The target, a lipocalin-like domain-containing protein from Dyadobacter (possibly a single domain of it): MKKTLFILTFLAFVQCRESRKVDPEPLPEIASIAGKWRVIAYSRASGDSLITDTVTTENAAFYVFRYDGVLVNENGYRPCCLPQNYFLNENFFEAKPLKPVESDPACQYVYCGGCPEMTLTTPTADNLLMETCKGTYTSLVREK

The starting binder, a 112-residue nanobody: EVQLVESGGGLVQAGGSLRLSCVASGILPPDAPRAWYRQPPGNERDWVATIAGGNTAYADSVKGRFTVSRDNAKNTLYLQMNSLEPEDTATYYCWDIMMAIWGQGTLVTVSS

Here is the predicted structure of the unmutated complex.
């Protein structure tokens, strides 16, 4: 009786722990960028040079590439003015949500200015370069 | 360095008023879309108000009581908070929508 009750209690704990992990593995096409990223700098072209402004860790925003490749902010909303589709290391990806996602309510009346393309490069496994307008860059590091 | 710096938080009694300021620096254009968020103790950060172009938008919970405005010459965003209620108690954050930059926050405590 005591031993059988112990076994059932142990199995219940194992099942509860397994139910906490709901997100599947990332799609192979975007596996290299899946996860959370912290903004560290913004750069823009000025003639033949780049002007770079760094971001302090305290003020940094975060972006998340979901397992389905959908880009969200740290609150799980679609960010303002970022496209749903992008090029990852020159390969086009169309991010189709596999779970619900909403636009950030803060985006009301925001005019996005017509830079519809987003190009992502991964110089290393933990570094991401985002170009949303030609010559305008956001540098990110993988958040652990 | 790109920064947003909030100020003007403090302790105020219910029914009172407070004005928050947020000064932007670095490459942040003074006319860029900006927002106020707030984080009540132990809760998530909630959207409060947006100013973009000549337009403003407000969360339902603050409409008619809060006014967002800005002074582009000072690169400063304001939140005028009137008829304050205890549920308005939160850390208030300034947010640059296009650059995705947070300020450090300023605490507002509304006592009953």
């Amino acid at each position: 009786m005591k031993k059988t009750l112990f076994i059932l209690t142990f199995l219940a704990f194992v099942q509860c722990r397994e139910s906490r992990k709901v997100d599947p593995e990332p799609l192979p096409e975007i596996a290299s960028i899946a996860g959370k990223w912290r903004v560290i700098a913004y750069s823009r072209a000025s003639g033949d040079s780049l002007i770079t402004d760094t971001v302090t860790t305290e003020n940094a925003a975060f972006y998340v590439f979901r397992y389905d490749g959908v880009l969200v902010n740290e609150n799980g909303y679609r960010p303002c003015c970022l496209p749903q589709n992008y090029f990852l290391n020159e390969n086009f990806f169309e991010a189709k949500p596999l779970k619900p996602v909403e636009s950030d309510p803060a985006c009301q009346y925001v005019y996005c200015g017509g830079c519809p393309e987003m190009t992502l490069t991964t110089p290393t496994a933990d570094n991401l370069l985002m170009e949303t307008c030609k010559g305008t860059y956001t540098s990110l590091v993988r958040e652990k | 360095e790109v920064q947003l710096v909030e100020s003007g938080g403090g302790l105020v009694q219910a029914g009172g008023s407070l004005r928050l300021s947020c000064v932007a620096s670095g490459i942040l254009p003074p006319d860029a879309p900006r927002a106020w968020y707030r984080q009540p103790p132990g809760n998530e950060r909630d959207w409060v108000a947006t100013i973009a172009g000549g337009n403003t938008a407000y969360a339902d919970s603050v409409k008619g009581r809060f006014t967002v405005s800005r002074d582009n010459a000072k690169n400063t965003l304001y939140l005028q908070m009137n008829s304050l209620e205890p549920e308005d108690t939160a850390t208030y954050y300034c947010w640059d929508i296009m650059m995705a930059i947070w300020g450090q926050g300023t605490l507002v405590t509304v006592s009953s």

The binding site spanned target strands bearing Tyr42, Asp53 and Tyr63, the region around Asn59, the loop residues Cys80 and Cys81, and a stretch from Asp104 to Val110. The nanobody met it with framework residues and all three variable loops, CDR1 to CDR3. Numbering runs sequentially along each chain and follows no antibody scheme.

All structures and binding outcomes here were computed, and none was measured. At each step, a script made one or two substitutions in the template, the best design so far.

## Step 1: Met99 to Tyr

Met99 in CDR3 lay against target Tyr42 and hydrogen-bonded to it through the backbone. With tyrosine there, the binder was predicted to track the template closely, so methionine stayed. The backbone bond survived, as it needs no particular side chain, but binder positions 99 and 101 both lost their packing with Tyr42, apparently at little net cost.

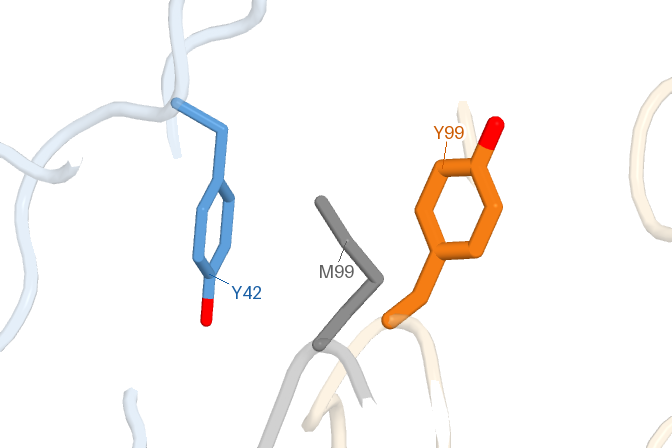
Met99 to Tyr beside target Tyr42, with the old side chain gray, the new one orange and the target blue. These views use one predicted model apiece and draw its polar contacts as dashes; the description keeps to bonds found in a majority of the models.

## Step 2: Ile101 to Tyr

Ile101, also in CDR3, touched target Tyr42 and Val55. Compared with the template, tyrosine produced about equivalent computed binding and was not kept. The ring rested on target Asn59 instead, perhaps an even trade of contacts.

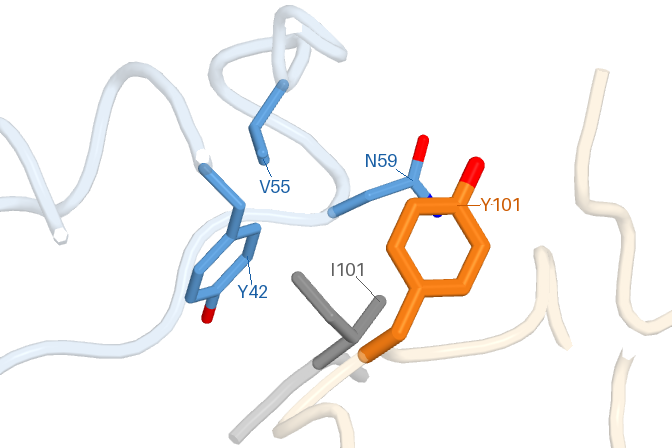
Ile101 to Tyr, with target Tyr42, Val55 and Asn59.

## Step 3: Ile97 to Arg

Ile97 in CDR3 nestled against target Cys80 and Val110. In short, the prediction for arginine was far worse, and it was dropped. No reliable bound arrangement emerged. A long, charged side chain probably matched neither the shape nor the nonpolar character of this spot.

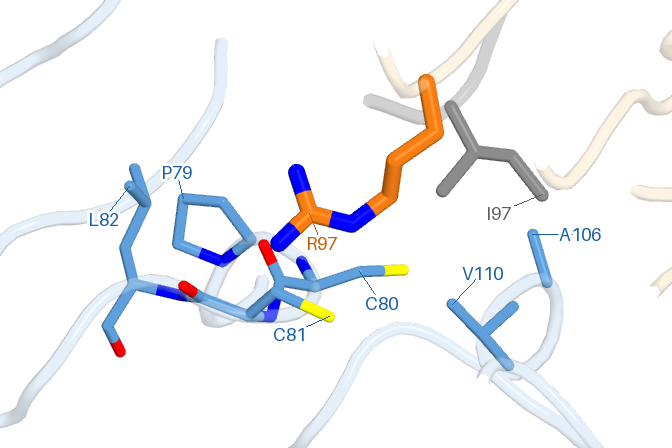
Ile97 to Arg, overlaid on the template's pose, near target Cys80, Cys81, Ala106 and Val110.

## Step 4: Thr50 to Asn and Ala52 to Asp

In CDR2, Thr50 touched target Ala106 and hydrogen-bonded to its backbone, while Ala52 met target Tyr109 and Val110. The pair was predicted to be highly detrimental relative to the template and was discarded. The binder could not be placed with confidence. Asparagine may have disturbed the hydrogen bond, or aspartate may have pressed a charge against nonpolar surface, but neither was tested alone.

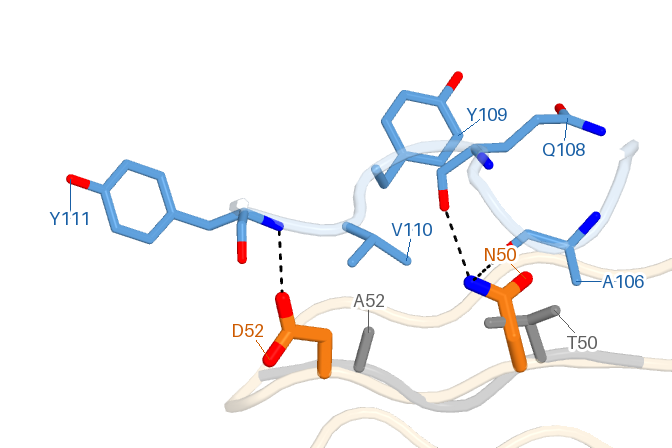
Thr50 to Asn and Ala52 to Asp, with target Ala106, Tyr109 and Val110.

## Step 5: Thr56 to Val and Ile97 to Lys

Binder Thr56 in CDR2 only grazed target Tyr109, whereas Ile97 sat against target Cys80 and Val110. For this variant, modelled binding deteriorated sharply, and the template stood. Its position on the target was uncertain. After step 3, lysine was the likelier culprit, although valine could not be cleared.

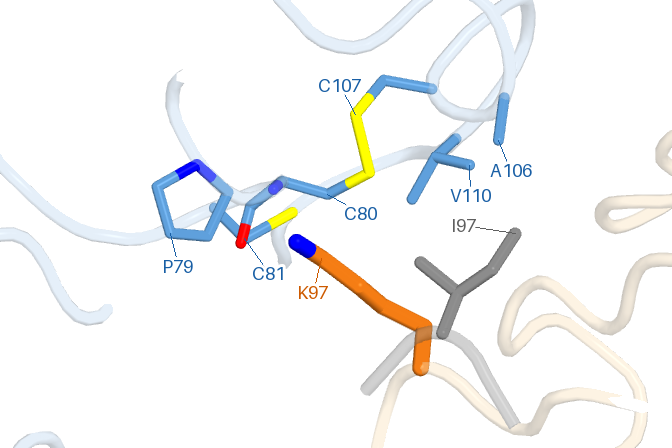
Ile97 to Lys, overlaid on the template's pose, near target Cys80, Ala106 and Val110.

## Step 6: Asn55 to Lys

Asn55 in CDR2 leaned on target Tyr109. The predicted change in binding with lysine was essentially none, so asparagine remained. Lysine kept the same contact, plausibly laying its methylene groups along the ring while its charge stayed in water.

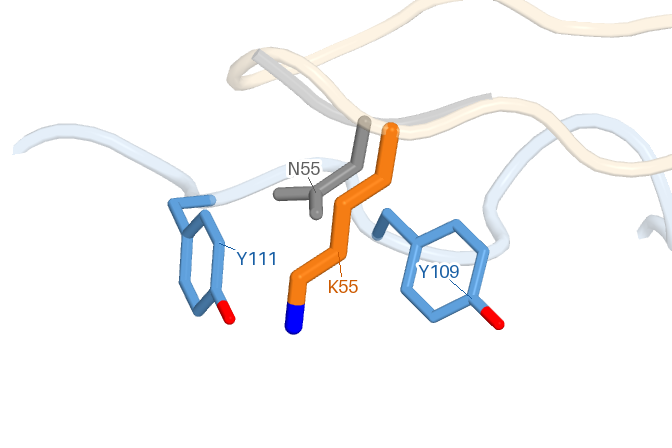
Asn55 to Lys, with target Tyr109 and Tyr111.

## Step 7: Pro33 to Lys

Pro33 in CDR1 contacted target Val110. With lysine included, the binder was expected to fall far short of the template, and proline stayed. The calculation gave no dependable complex. Proline offers a compact nonpolar surface and restrains the backbone, and losing either property could have mattered.

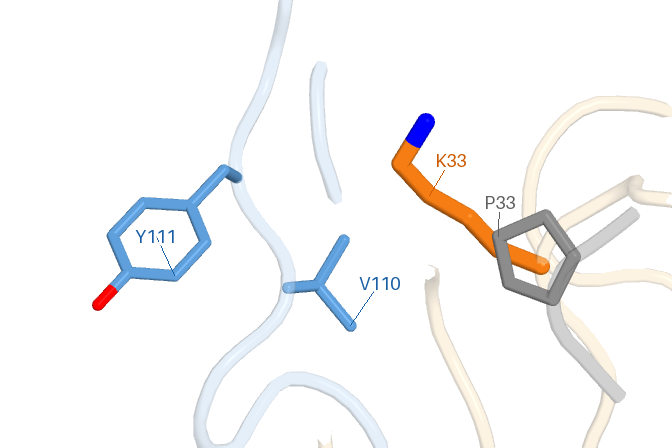
Pro33 to Lys, with target Val110 and Tyr111.

## Step 8: Ile97 to Glu

This substitution put a negative charge where binder Ile97 met target Cys80 and Val110. It produced much looser predicted binding than the template and was rejected. Again, no trustworthy placement was found. Both signs of charge had now fared badly, suggesting that the trouble lay in losing a well-fitted hydrophobic group.

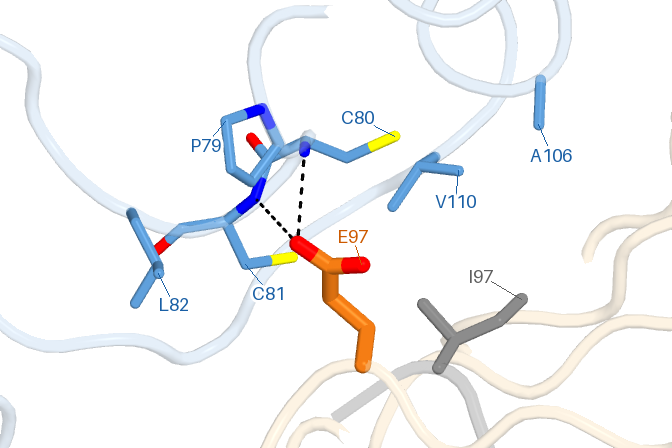
Ile97 to Glu, with target Cys80, Cys81, Ala106 and Val110.

## Step 9: Ile27 to Tyr and Ala57 to Phe

Ile27 in CDR1 touched target Asp53, and Ala57 in CDR2 lay against target Gln108 and Tyr109. Put briefly, the computed result was much worse, and neither substitution was kept. The bound geometry was unresolved. Phenylalanine may have been too large for alanine's place, though the tyrosine could also have contributed.

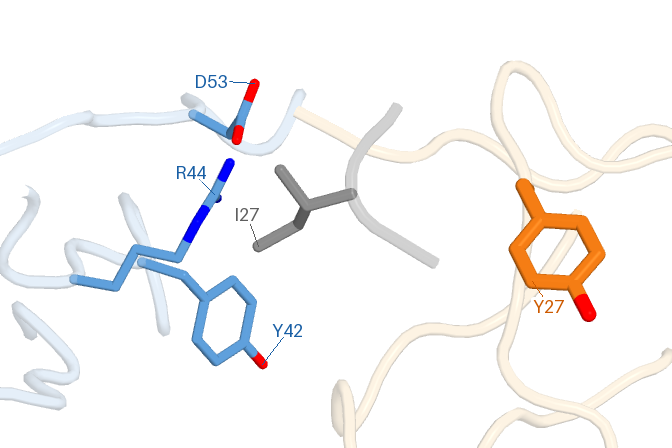
Ile27 to Tyr, overlaid on the template's pose, near target Tyr42, Arg44 and Asp53.

## Step 10: Ile101 to Leu

Binder Ile101, resting on target Tyr42 and Val55, was exchanged for its isomer. Leucine was predicted to be roughly neutral for binding and was not adopted. It retained only the Val55 contact. Together with step 2, this suggested a position tolerant of different large side chains.

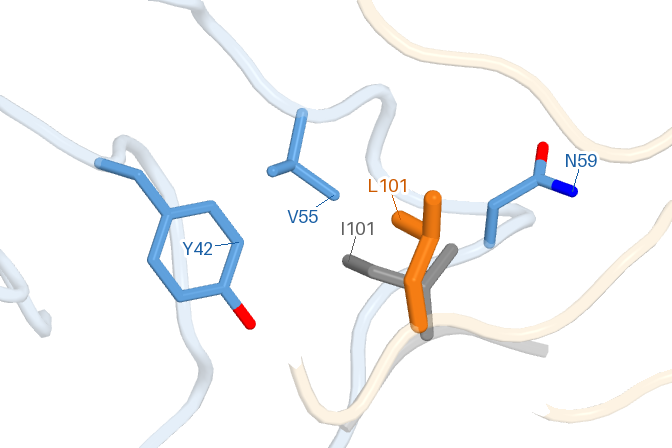
Ile101 to Leu, with target Tyr42, Val55 and Asn59.

## Step 11: Thr50 to Tyr and Asn55 to Asp

In CDR2, Thr50 held target Ala106 by packing and a hydrogen bond, and Asn55 touched target Tyr109. Predicted binding deteriorated greatly for this variant, which was set aside. No convincing complex was obtained. Both substitutions of Thr50 had accompanied large losses, hinting that its small size and hydroxyl mattered, but each had come with a new aspartate that might have been responsible.

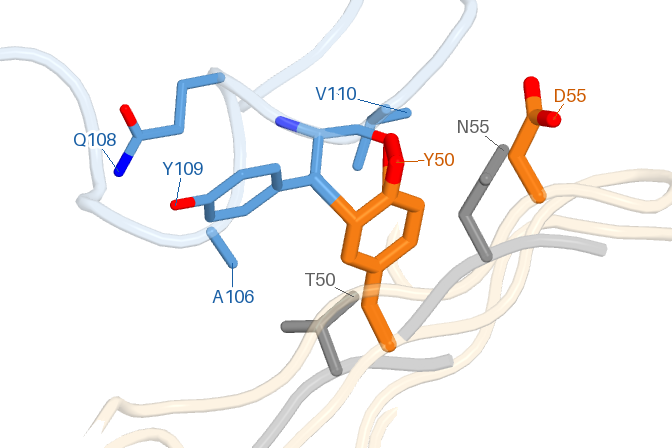
Thr50 to Tyr and Asn55 to Asp, with target Ala106, Gln108, Tyr109 and Val110.

## Step 12: Ala35 to Trp

Ala35 in CDR1 made only glancing contact with target Ala106. The computed change in binding with tryptophan was a large decrease, so alanine stayed. The binder had no well-defined placement. Light contact need not mean spare room, and the bulky indole probably crowded the interface.

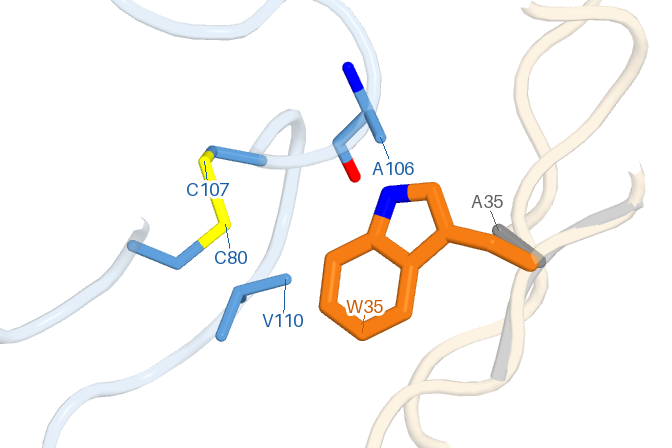
Ala35 to Trp, overlaid on the template's pose, near target Cys80, Ala106, Cys107 and Val110.

## Step 13: Ala57 to Leu and Met98 to Leu

Ala57 in CDR2 adjoined target Gln108 and Tyr109, while Met98 in CDR3 touched target Cys81. Carrying both leucines, the binder was predicted to underperform the template badly, and it was dropped. Its contacts could not be assigned reliably. As in step 9, enlarging Ala57 may have caused crowding, but the accompanying substitution left that unproven.

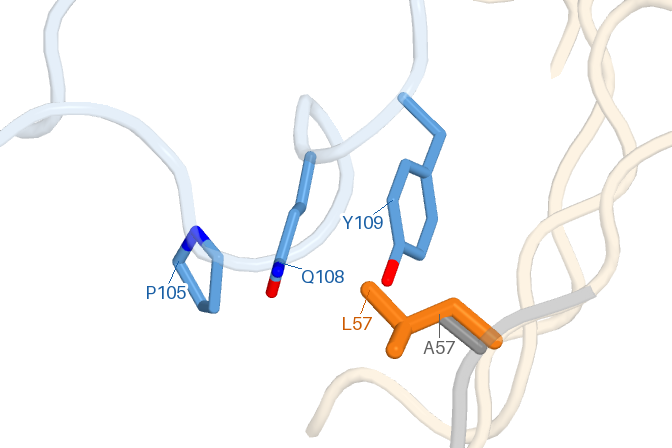
Ala57 to Leu, with target Pro105, Gln108 and Tyr109.

## Step 14: Ile97 to Leu

Here binder Ile97, against target Cys80 and Val110, gave way to a residue of equal size and similar hydrophobicity. Leucine produced far weaker modelled binding than the template and was rejected. It kept Cys80 but exchanged Val110 for target Ala106, while the backbone of binder Ile27 gained a hydrogen bond to target Asp53. Hydrophobicity alone was apparently insufficient. All the substitutions tried at 97 fitted a need for isoleucine's particular shape, which branches close to the backbone.

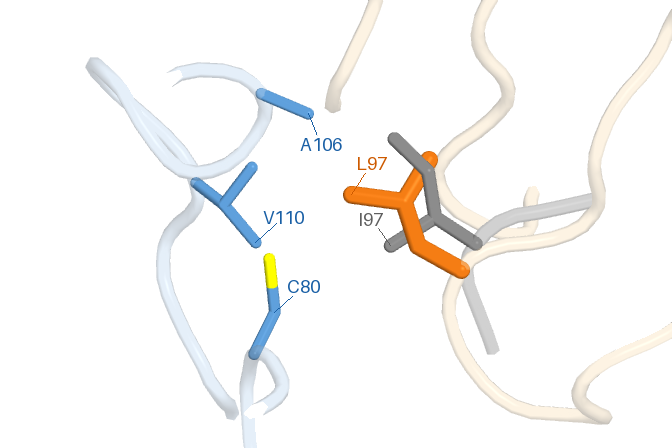
Ile97 to Leu, with target Cys80, Ala106 and Val110.

## Step 15: Met98 to Tyr

Met98 in CDR3 rested on target Cys81. In a word, the prediction for tyrosine was better, and this variant became the template. Tyr98 preserved the Cys81 contact and hydrogen-bonded to the backbone of target Tyr111. Elsewhere, framework Arg45 gained a backbone hydrogen bond to target Asn75. The ring probably took over methionine's packing role while carrying a hydroxyl within reach of a new partner.

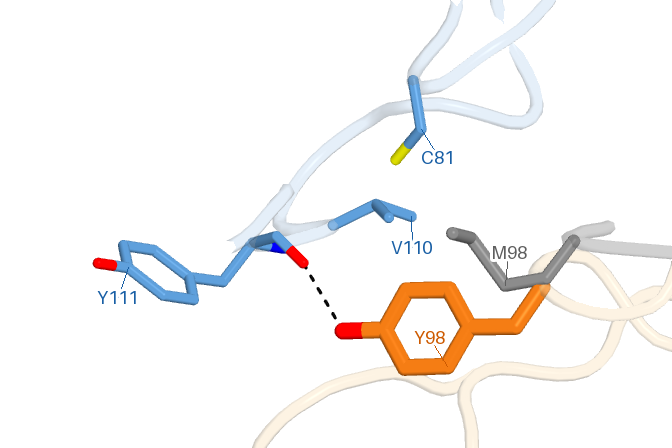
Met98 to Tyr, with target Cys81, Val110 and Tyr111.

## Step 16: Ile27 to Asn

In the new template, Ile27 of CDR1 merely brushed target Arg44. Asparagine was predicted to be beneficial for binding and was carried forward. It made only faint contact with target Asp53, so the contacts did not explain the gain. A small polar amide may simply have suited these charged surroundings better.

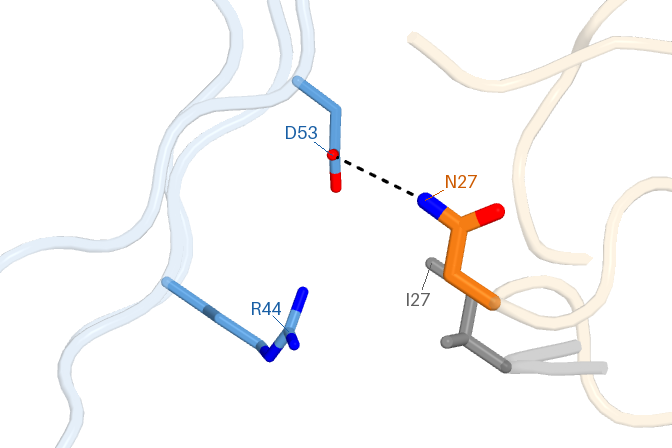
Ile27 to Asn, with target Arg44 and Asp53.

## Step 17: Met99 to Tyr and Ala100 to Pro

In this template, both CDR3 residues made backbone hydrogen bonds to target Tyr42, and Met99 also lay against it. For the double variant, predicted binding improved, and both substitutions were kept. Tyr99 lost the backbone bond but packed against Tyr42 and hydrogen-bonded to target Asp53. Pro100 retained its backbone bond and added packing with target Tyr42 and Tyr63.

Tyr99 alone had been neutral in step 1, so proline may have stiffened the loop and redirected the tyrosine. However, proline was never tried alone and the template had changed since then, so the credit went to the pair.

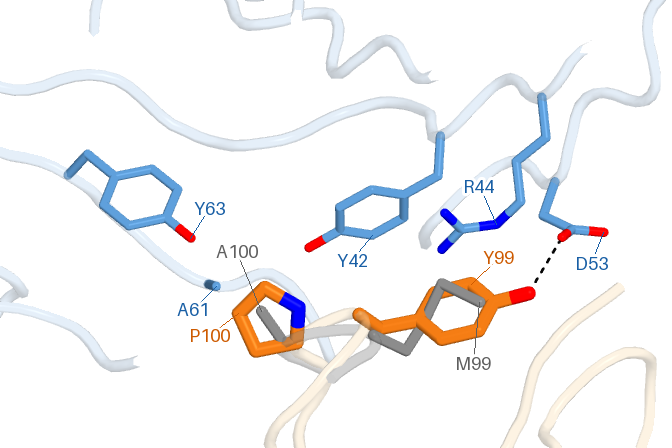
Met99 to Tyr and Ala100 to Pro, with target Tyr42, Asp53 and Tyr63.

## The resulting design

The best design combined Ile27 to Asn, Met98 to Tyr, Met99 to Tyr and Ala100 to Pro: EVQLVESGGGLVQAGGSLRLSCVASGNLPPDAPRAWYRQPPGNERDWVATIAGGNTAYADSVKGRFTVSRDNAKNTLYLQMNSLEPEDTATYYCWDIYYPIWGQGTLVTVSS

It was predicted to bind far better than the starting nanobody, and its interface was modelled with confidence. In this complex, binder Asn27 hydrogen-bonded to target Asp53, binder Tyr98 also packed against target Tyr111, and framework Arg45 formed a salt bridge with target Glu74.

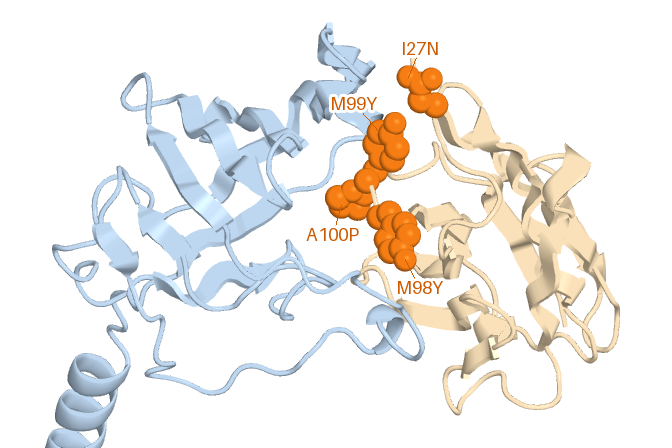
The whole final complex, with the target pale blue, the binder pale orange and the side chains that differ from the start as orange spheres.

## What the predictions favored

In CDR3, the predictions favored close packing supplemented by hydrogen bonds: isoleucine at 97 against target Cys80 and Val110, tyrosine at 98 reaching target Cys81 and Tyr111, and the Tyr99 and Pro100 pair engaging target Tyr42, Asp53 and Tyr63. In CDR1, they preferred polar asparagine to isoleucine at 27, near target Asp53.

The target stretch from Ala106 to Val110 appeared to suit compact binder residues, namely Pro33, Ala35, Thr50, Ala52 and Ala57, although evidence for the last three came only from paired substitutions. Framework Tyr37 and Trp47 contacted target Ala106 and its neighbors, while binder Trp95 and Trp102 met target Ala61 and Asn59, respectively. These aromatic residues were never varied, so their importance remained untested.

Binder position 55 tolerated lysine, and 101 tolerated leucine or tyrosine, without predicted gain. The changes to avoid were charge or even altered branching at 97, lysine at 33, tryptophan at 35 and, less certainly, added bulk or charge at the small CDR2 residues facing the target.